The target is [ribosomal protein bS18]-alanine N-acetyltransferase from Betaproteobacteria.

Target sequence: MSAVRRPDEPVLRPLLPADLNQVMRIEYDVYPFPWTRGNFEDALRAGYTAWAMSDGGDAMIAYAIAMLAVDEAHLLNLSVARGYQRQGYGWRMLEWIAQCTRDYGARSLLLEVRPTNEAALRLYQRYGFERIGVRPGYYPGVGGREDAVVMRVPL

Starting minibinder sequence: MTRLQRFGVRQVERRYGRYFRRHNWEIVAVEDDPRDPDAVYVFAVNRDTGRRLAFYVTRDGLDWSVPPDPKLRYPR

Folding the sequences together gives this model.
Amino acid sequence: MSAVRRPDEPVLRPLLPADLNQVMRIEYDVYPFPWTRGNFEDALRAGYTAWAMSDGGDAMIAYAIAMLAVDEAHLLNLSVARGYQRQGYGWRMLEWIAQCTRDYGARSLLLEVRPTNEAALRLYQRYGFERIGVRPGYYPGVGGREDAVVMRVPL
Amino acid sequence: MTRLQRFGVRQVERRYGRYFRRHNWEIVAVEDDPRDPDAVYVFAVNRDTGRRLAFYVTRDGLDWSVPPDPKLRYPR
């Protein structure tokens, strides 16, 4: 093993309640309608798949939460801290979640996304997600509610 | 139950009934979607673990699973 692990190489690890202070700072920084701390606590208590990616200095890069339901997994939250965006970390977290949920028996991964979230749509389409439906008025918004696009990828 | 609610239960049973019987899941409730009069949520609970599942059903059939906690179905 000639290559020593670079000190700043990202680390994937389970998301724990102790991480929620950092999670909440990222949520409020990047989203107009963030999940609450209680939402994250409820997801962890429910035993959902929850992972964090951090740099070597413990700064959180990204986090994700997915729910397994029989043969489907539902990506509920995939977030990248503002300073780390557009550097491939969203793809890396998504691939990890897809692998984890496949290992637990999911045959497909589903998500909802705002149709105006062009960056997320591009990521999901490139990964192989296809649109399968719409949920009318699903998301809150400033000028009124926004639909959700529902997407799925086979695992 | 309404006609749509009964349809929702039948759709979930059609797709997951064998799995539910094998793994001790029971359908326990059906609720209208307050945002769509043509859709319902069907809820199941695991009698061994207390874990919950929910499914979104429209007039066209069973669409997909959703979080059983309504707070997790609508944020963002």
């Amino acid at each position: 093993m000639s290559a020593v692990r670079r000190p700043d190489e990202p680390v994937l690890r389970p998301l724990l309640p102790a991480d929620l202070n950092q999670v909440m700072r990222i949520e409020y920084d990047v989203y107009p309608f963030p999940w609450t701390r209680g939402n994250f606590e409820d997801a962890l208590r429910a035993g959902y798949t929850a992972w964090a990616m951090s740099d070597g200095g413990d700064a959180m890069i990204a986090y994700a939460i997915a729910m397994l339901a029989v043969d489907e997994a539902h990506l509920l939250n995939l977030s990248v801290a503002r300073g780390y965006q557009r550097q491939g970390y969203g793809w890396r977290m998504l691939e990890w979640i897809a692998q984890c949920t496949r290992d637990y028996g999911a045959r497909s991964l589903l998500l909802e996304v705002r149709p105006t979230n062009e960056a997320a749509l591009r990521l999901y389409q490139r990964y192989g997600f296809e649109r399968i439906g719409v949920r009318p008025g699903y998301y809150p918004g400033v000028g009124g509610r926004e639909d959700a696009v529902v997407m799925r990828v086979p695992l | 139950m309404t006609r749509l609610q009964r349809f929702g239960v039948r759709q979930v049973e059609r797709r997951y009934g064998r799995y539910f019987r094998r793994h001790n899941w029971e359908i326990v409730a059906v609720e209208d979607d307050p945002r769509d009069p043509d859709a319902v949520y069907v809820f199941a609970v695991n009698r061994d673990t207390g874990r919950r599942l929910a499914f979104y059903v429209t007039r066209d059939g069973l669409d997909w699973s959703v979080p059983p906690d309504p707070k997790l179905r609508y944020p963002r």

Every structure and outcome here is a computed prediction; none was measured.

Give me a call on L53Y, Y56H, K71A and Y74F together: keep, cut, or indifferent?

Result: Cut; predicted binding worsens sharply. In the starting binder, Leu53, Tyr56 and Tyr74 rest against target Ala69, Arg135 and Tyr138 respectively, while Lys71 grazes target Asn39. The new design cannot be placed reliably on the target, and no single swap can be blamed. The starting design remains the current lead.

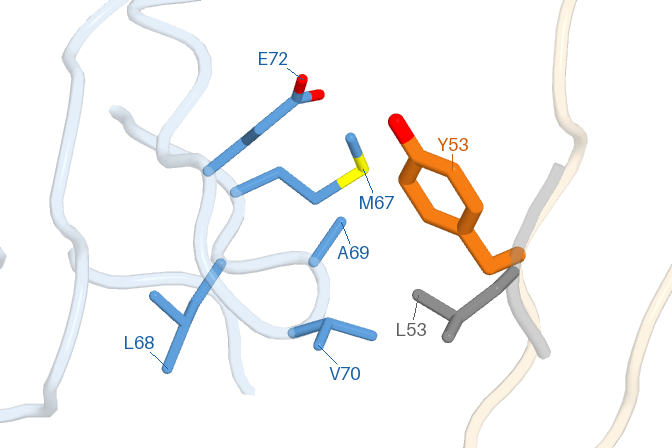
L53Y overlaid on the earlier pose near target Ala69 and Val70, with the old side chain gray, the new one orange and target residues blue. Dashes in these pictures mark polar contacts in a single prediction; some don't hold up in repeat predictions, and the text doesn't count them.

True or false: compared with the current lead, R15K, R35Q, P68L and D69K change predicted binding very little.

Result: False; predicted binding deteriorates. Binder Arg15 forms salt bridges with target Asp71 and Glu72, whereas lysine only brushes Glu72. Binder position 68 stays marginal. R35Q and D69K remove like-charge pairings with target Arg145 and Asp42, but the lost bridges may outweigh that relief.

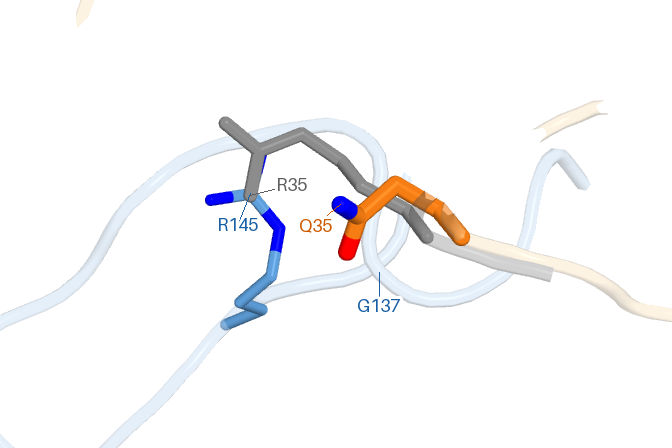
R35Q beside target Gly137 and Arg145.

Is modelled binding worse or better with R15M, F20Y, R35L and D69E?

Result: Much worse, with no dependable pose. Methionine cannot form the salt bridges of binder Arg15, and D69E retains the negative charge that lies near target Asp42. Either could matter, as could altering binder Phe20, which skims target Val70, or binder Arg35, which leans on target Arg145.

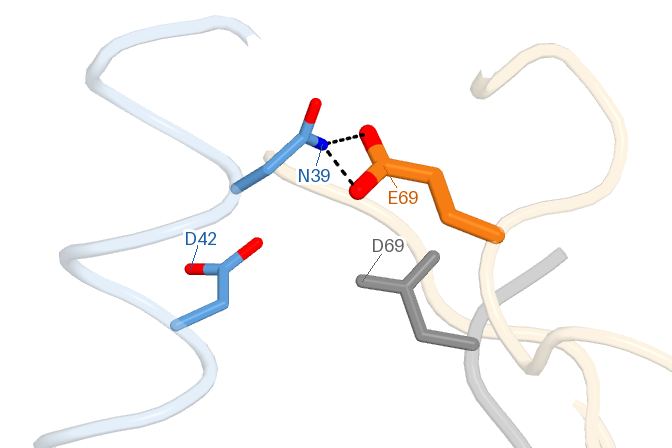
D69E beside target Asn39 and Asp42.

Would replacing the current lead with the V66M design improve predicted binding?

Result: No, a large setback. Binder Val66 sits in a loop, only lightly touching target Met67 and Arg135, yet with methionine the binder has no convincing placement. Those slight contacts do not explain the loss; perhaps branched valine helps hold the loop's shape.

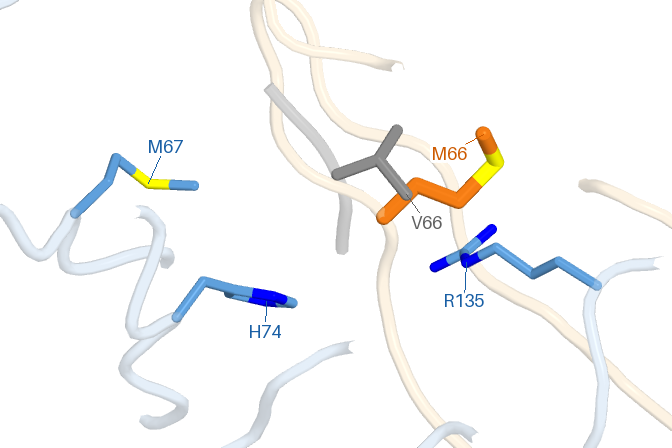
V66M among target Met67, His74 and Arg135.

Will R76E let the binder engage the target more strongly in the prediction?

Result: No, far less strongly. The binder's terminal Arg76 forms a salt bridge with target Glu27, hydrogen-bonds to Tyr31, Asn77 and Ser79, and lies against Pro34 and Trp35. Glutamate brings a shorter, negative side chain to a spot beside an acid, which may explain why the pose becomes uncertain.

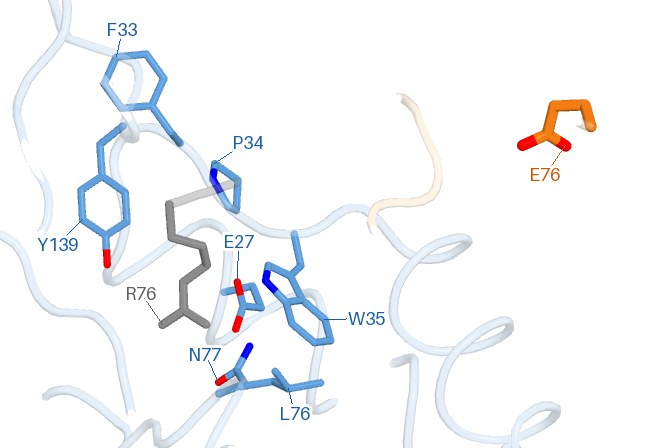
R76E overlaid on the earlier pose near target Glu27, Trp35 and Asn77.

After L72Q, how well is this binder expected to bind?

Result: Probably much less well than before. Leu72, in the binder's tail loop, nestles against target Trp35 and Asn39, while glutamine yields no trustworthy pose. The side chains are similar in size, suggesting that this patch prefers a nonpolar surface to an amide.

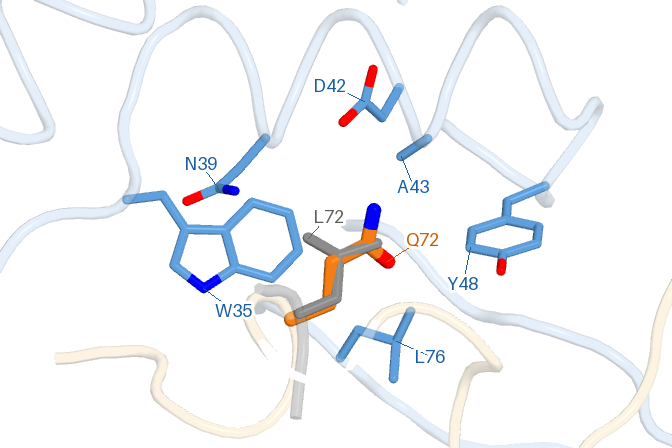
L72Q near target Trp35, Asn39 and Tyr48.

Give me a call on R73W: keep, cut, or indifferent?

Result: Keep; predicted binding improves greatly. Binder Arg73, also in the tail, holds target Tyr138 through a backbone hydrogen bond. Tryptophan keeps that bond and adds packing against the tyrosine, so its broad aromatic ring plausibly steadies the tail. Elsewhere, binder Lys71 gains a salt bridge to target Asp42 and a backbone hydrogen bond to Asn39, and binder Asp36 meets target Pro136, although binder Trp64 leaves target Ile132. This design becomes the current lead.

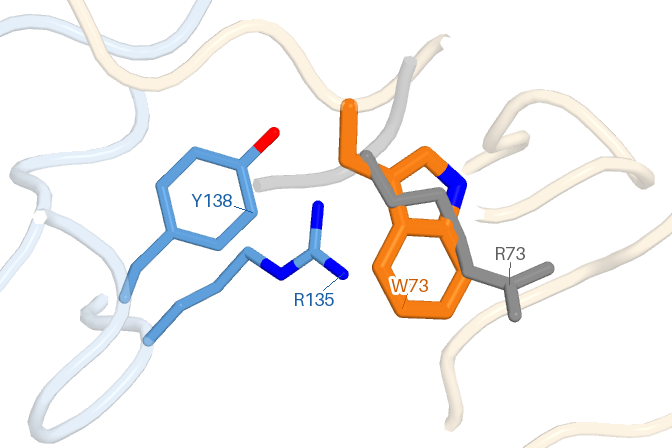
R73W beside target Arg135 and Tyr138.

True or false: adding R35T, L53W, Y56E and D63N to the current lead changes predicted binding very little.

Result: False; predicted binding deteriorates badly, and no reliable pose emerges. D63N removes a negative charge near target Glu72, but the other swaps alter side chains that rest on target Gly137, Arg145, Ala69 and Arg135. Tryptophan may be too bulky beside Ala69, though its effect is not isolated.

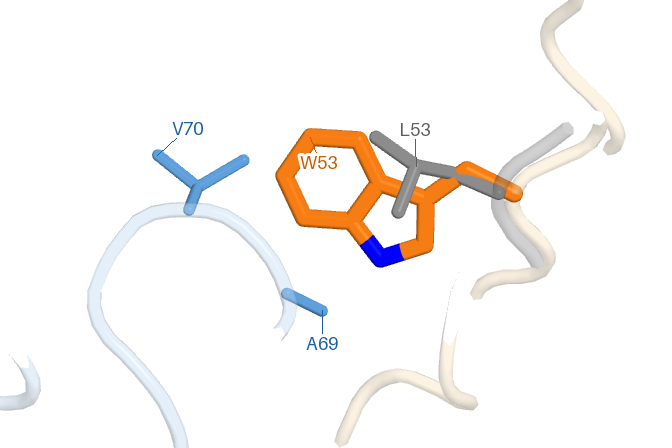
L53W overlaid on the earlier pose near target Ala69 and Val70.

Is computed binding worse or better with E13L?

Result: Much worse. Glu13, in the binder's first helix, has no consistent contact with the target, yet the leucine design cannot be positioned with confidence. The contacts offer no explanation; an effect on the binder's own fold is one possibility.

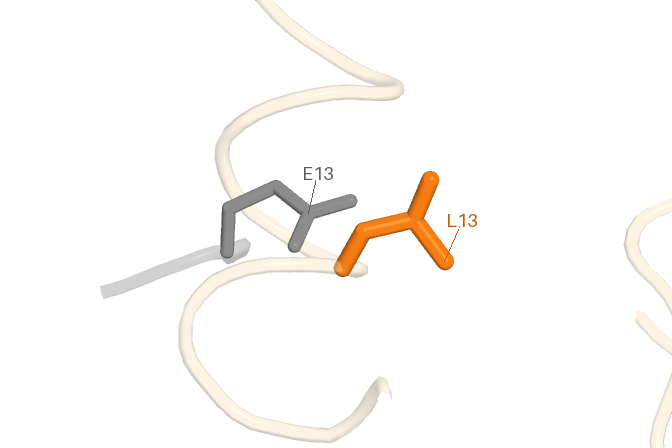
E13L, with no target residue close enough to draw.

Would trading the current lead for the S65A design improve predicted binding?

Result: No, it's a lateral change. Ser65, on the binder's fourth strand, makes backbone hydrogen bonds to target Glu72 and His74, and its hydroxyl also bonds to Glu72. Alanine preserves the backbone pairing, so the hydroxyl appears dispensable. The swap is not carried forward.

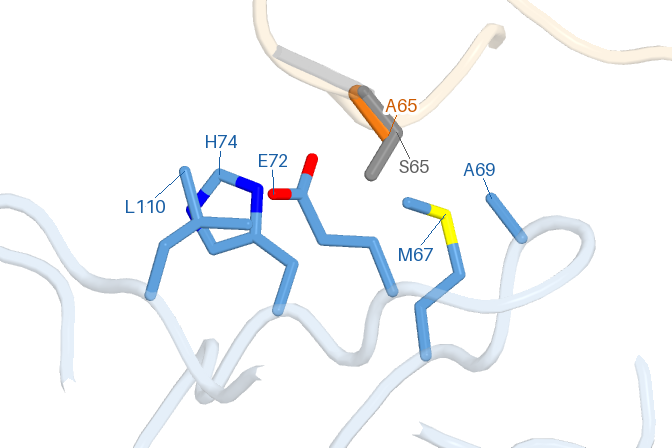
S65A beside target Glu72 and His74.

Will D60S let the modelled binder engage the target more strongly?

Result: No, about as strongly. Neither aspartate nor serine at this binder loop position makes lasting contact with the target, which fits the unchanged outcome. The current lead keeps Asp60.

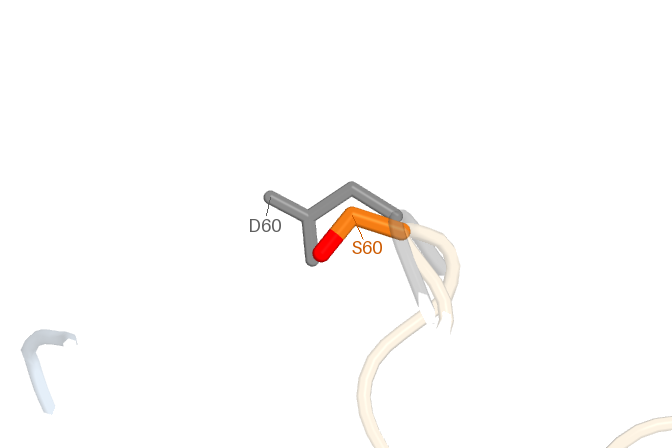
D60S, with no target residue near enough to appear.

After Y16H, S65Q, L72K and Y74W, how well is this binder predicted to bind?

Result: Probably far less well than before, despite new contacts. Binder Trp74 spreads across target Tyr138, Tyr139, Pro140 and Arg145, and binder Gln65 reaches target Met67 and Ala69. Binder Lys72 gains a salt bridge to target Asp42 but gives up leucine's packing against Asn39, Ala43 and Tyr48. In the binder's helix, His16 lacks tyrosine's hydrogen bond to target Asp71, and Arg15 loses its salt bridges. These losses may count for more than the gains.

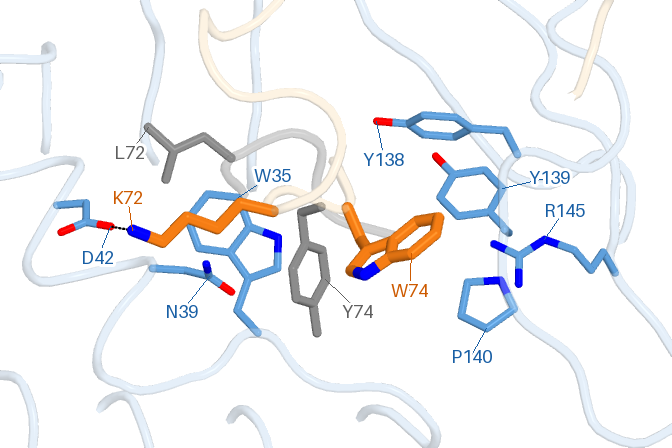
Y74W and L72K among target Trp35, Asn39, Asp42 and Tyr138.

Give me a call on P75L: keep, cut, or indifferent?

Result: Indifferent; predicted binding is flat. Binder Pro75 sits against target Tyr139, whereas leucine meets target Trp35 and Asn39. Binder Trp73 also loses its backbone bond to target Tyr138. The exchange appears roughly even, and proline stays.

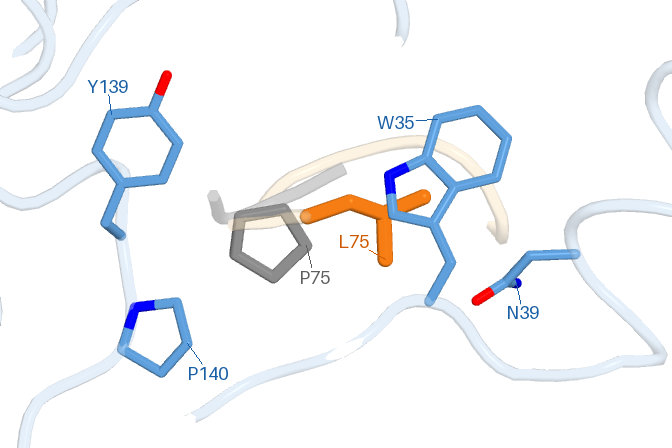
P75L near target Trp35, Asn39 and Tyr139.

True or false: compared with the current lead, Y56W changes modelled binding very little.

Result: False; modelled binding deteriorates. Both tyrosine and tryptophan, on the binder's third strand, lie against target Arg135, so the larger ring finds no new partner. Binder Trp64 regains target Ile132 while binder Leu72 loses target Ala43, shifts that do not clearly account for the decline.

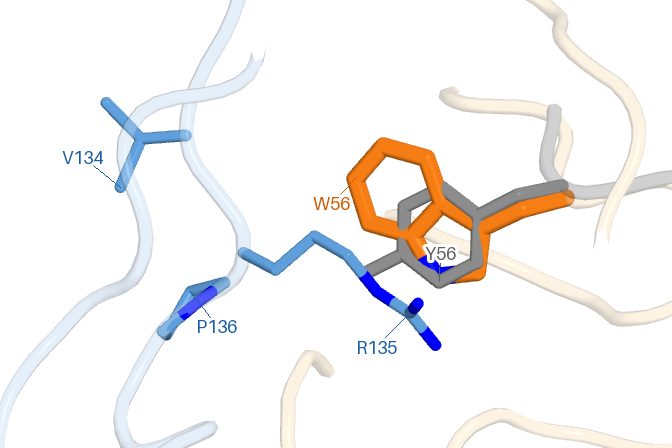
Y56W beside target Val134, Arg135 and Pro136.

Is predicted binding worse or better with R35K, D36R, L72I and R76E?

Result: Far worse, without a credible pose. R76E, already damaging alone, again removes the arginine that pairs with target Glu27. The other swaps may add to the harm by disturbing the binder's loop contacts with target Pro136, Gly137 and Arg145, or its fit against Asn39, Ala43 and Tyr48.

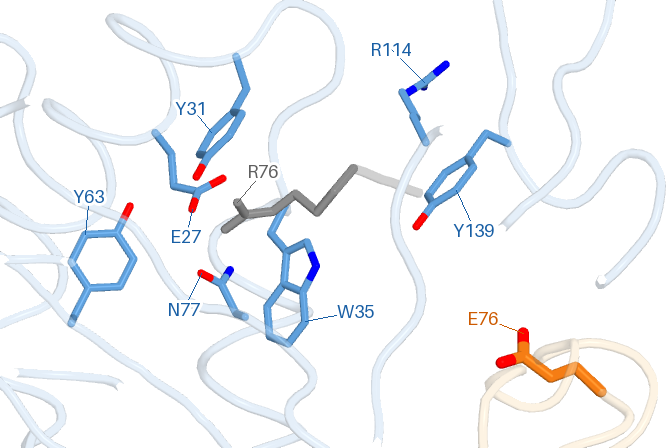
R76E overlaid on the earlier pose near target Glu27, Tyr31 and Arg114.

Would replacing the current lead with a design carrying W25Y, F43Y, F55Y and W64F improve predicted binding?

Result: Yes, an improvement. On the binder's fourth strand, Phe64 retains tryptophan's contacts with target Leu110, Arg135 and Val150 and adds His74, so the smaller ring may fit this partly nonpolar patch better. Binder Tyr55 just reaches target Val70, while binder Tyr25 and Tyr43 make no steady contact. Binder Leu62 and Pro75 also gain packing against target Ile132 and Phe33 respectively. No swap can be credited alone, and all four pass into the current lead.

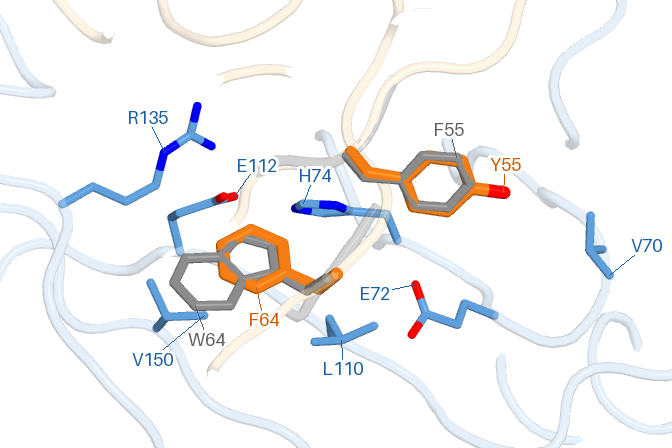
W64F and F55Y among target Val70, His74, Leu110, Arg135 and Val150.

Will R15H, S65R, W73F and P75V let the binder engage the target more strongly in the prediction?

Result: No, much less strongly, and its placement becomes uncertain. The swaps replace the arginine that bridges to target Glu72, shrink the ring against target Tyr138, and remove the proline touching target Phe33, Trp35 and Tyr139. Arginine at binder position 65 might also crowd the strand pairing. Their separate effects are unknown.

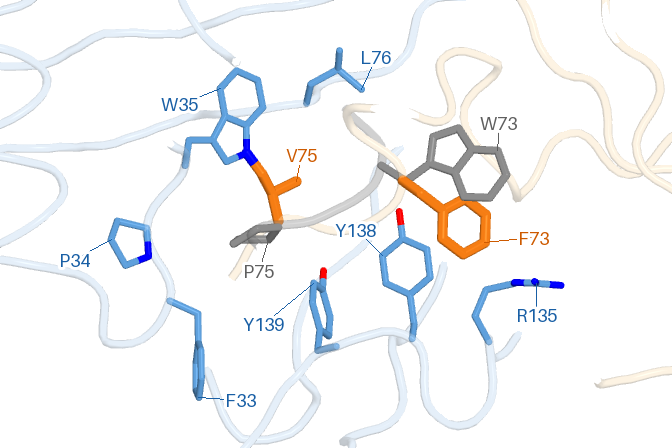
P75V and W73F near target Phe33, Trp35, Tyr138 and Tyr139.

After Y19R, L53V, D63E and R76E, how well is this binder expected to bind?

Result: Probably much less well than before. Binder Arg19 keeps tyrosine's contact with target Val70 and adds a salt bridge to Asp71, binder Val53 still meets target Ala69, and binder Glu63 gains a backbone bond to target Arg152. Binder Arg76 has no steady contact in the current lead, while Glu76 pairs with target Arg114. Against these gains, binder Tyr16 and Pro75 lose some packing, and binder Arg15 approaches the like charge of target Arg152. The contacts do not readily explain so large a drop.

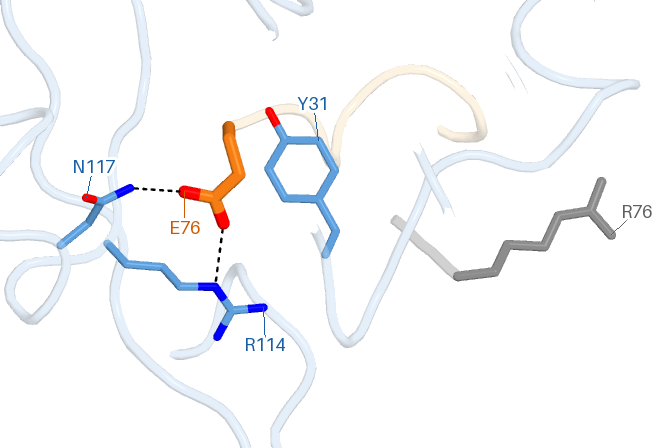
R76E near target Tyr31, Arg114 and Asn117, with the old binder overlaid on the new pose.

Give me a call on Y74L: keep, cut, or indifferent?

Result: Indifferent; predicted binding is flat. Binder Tyr74 rests against target Tyr138 and makes a backbone hydrogen bond to it. Leucine instead bonds through its backbone to target Trp35 and touches Asn39, which binder Leu72 releases. The tail seems to accommodate either arrangement, and tyrosine stays.

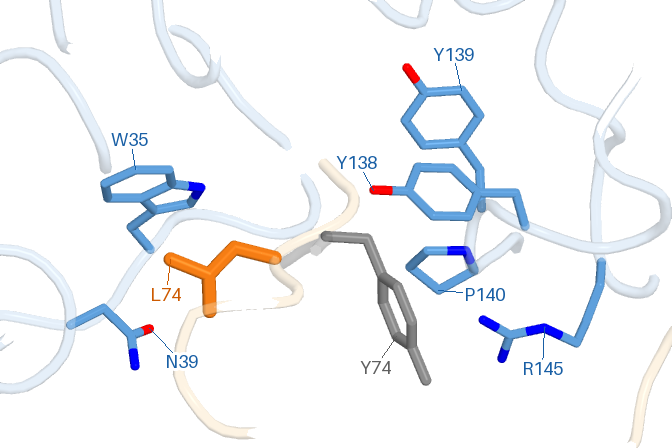
Y74L among target Trp35, Asn39 and Tyr138.

The best design overall carries R73W together with W25Y, F43Y, F55Y and W64F. It is predicted to bind far better than the starting design, and its modelled interface is confident.

Final sequence: MTRLQRFGVRQVERRYGRYFRRHNYEIVAVEDDPRDPDAVYVYAVNRDTGRRLAYYVTRDGLDFSVPPDPKLWYPR

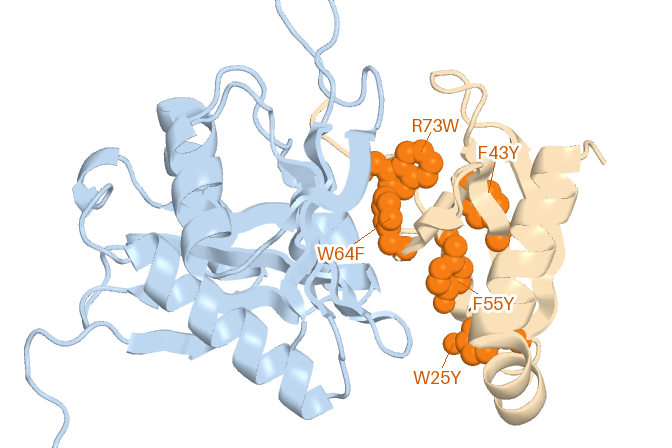
The whole final complex, with the target pale blue, the binder pale orange and side chains that differ from the start as orange spheres.

What does this target want from a binder?

The predictions favor a strand that pairs with target Glu72 and His74 through the backbone of binder position 65, where a small serine or alanine serves. Next to it, the best design has Phe64 against target His74, Leu110, Arg135 and Val150. In the tail, they favor leucine at 72 against target Trp35, Asn39, Ala43 and Tyr48, and above all tryptophan at 73 against target Tyr138, the clearest gain from a single swap. Binder positions 74 and 75 each tolerate leucine.

Around this core, the favored design pairs binder Arg15 with target Glu72, sets binder Tyr16 and Tyr19 on target Val70, and places binder Leu53 and Tyr56 against target Ala69 and Arg135 respectively. Arg76 is worth keeping: although its contacts do not persist in the final complex, every design with glutamate there fares far worse.

The predictions also argue against a polar residue at binder position 72, methionine at 66, tryptophan at 56 and leucine at 13. Extra salt bridges and larger rings do not guarantee better predicted binding, and a residue with little or no target contact is not automatically safe to swap.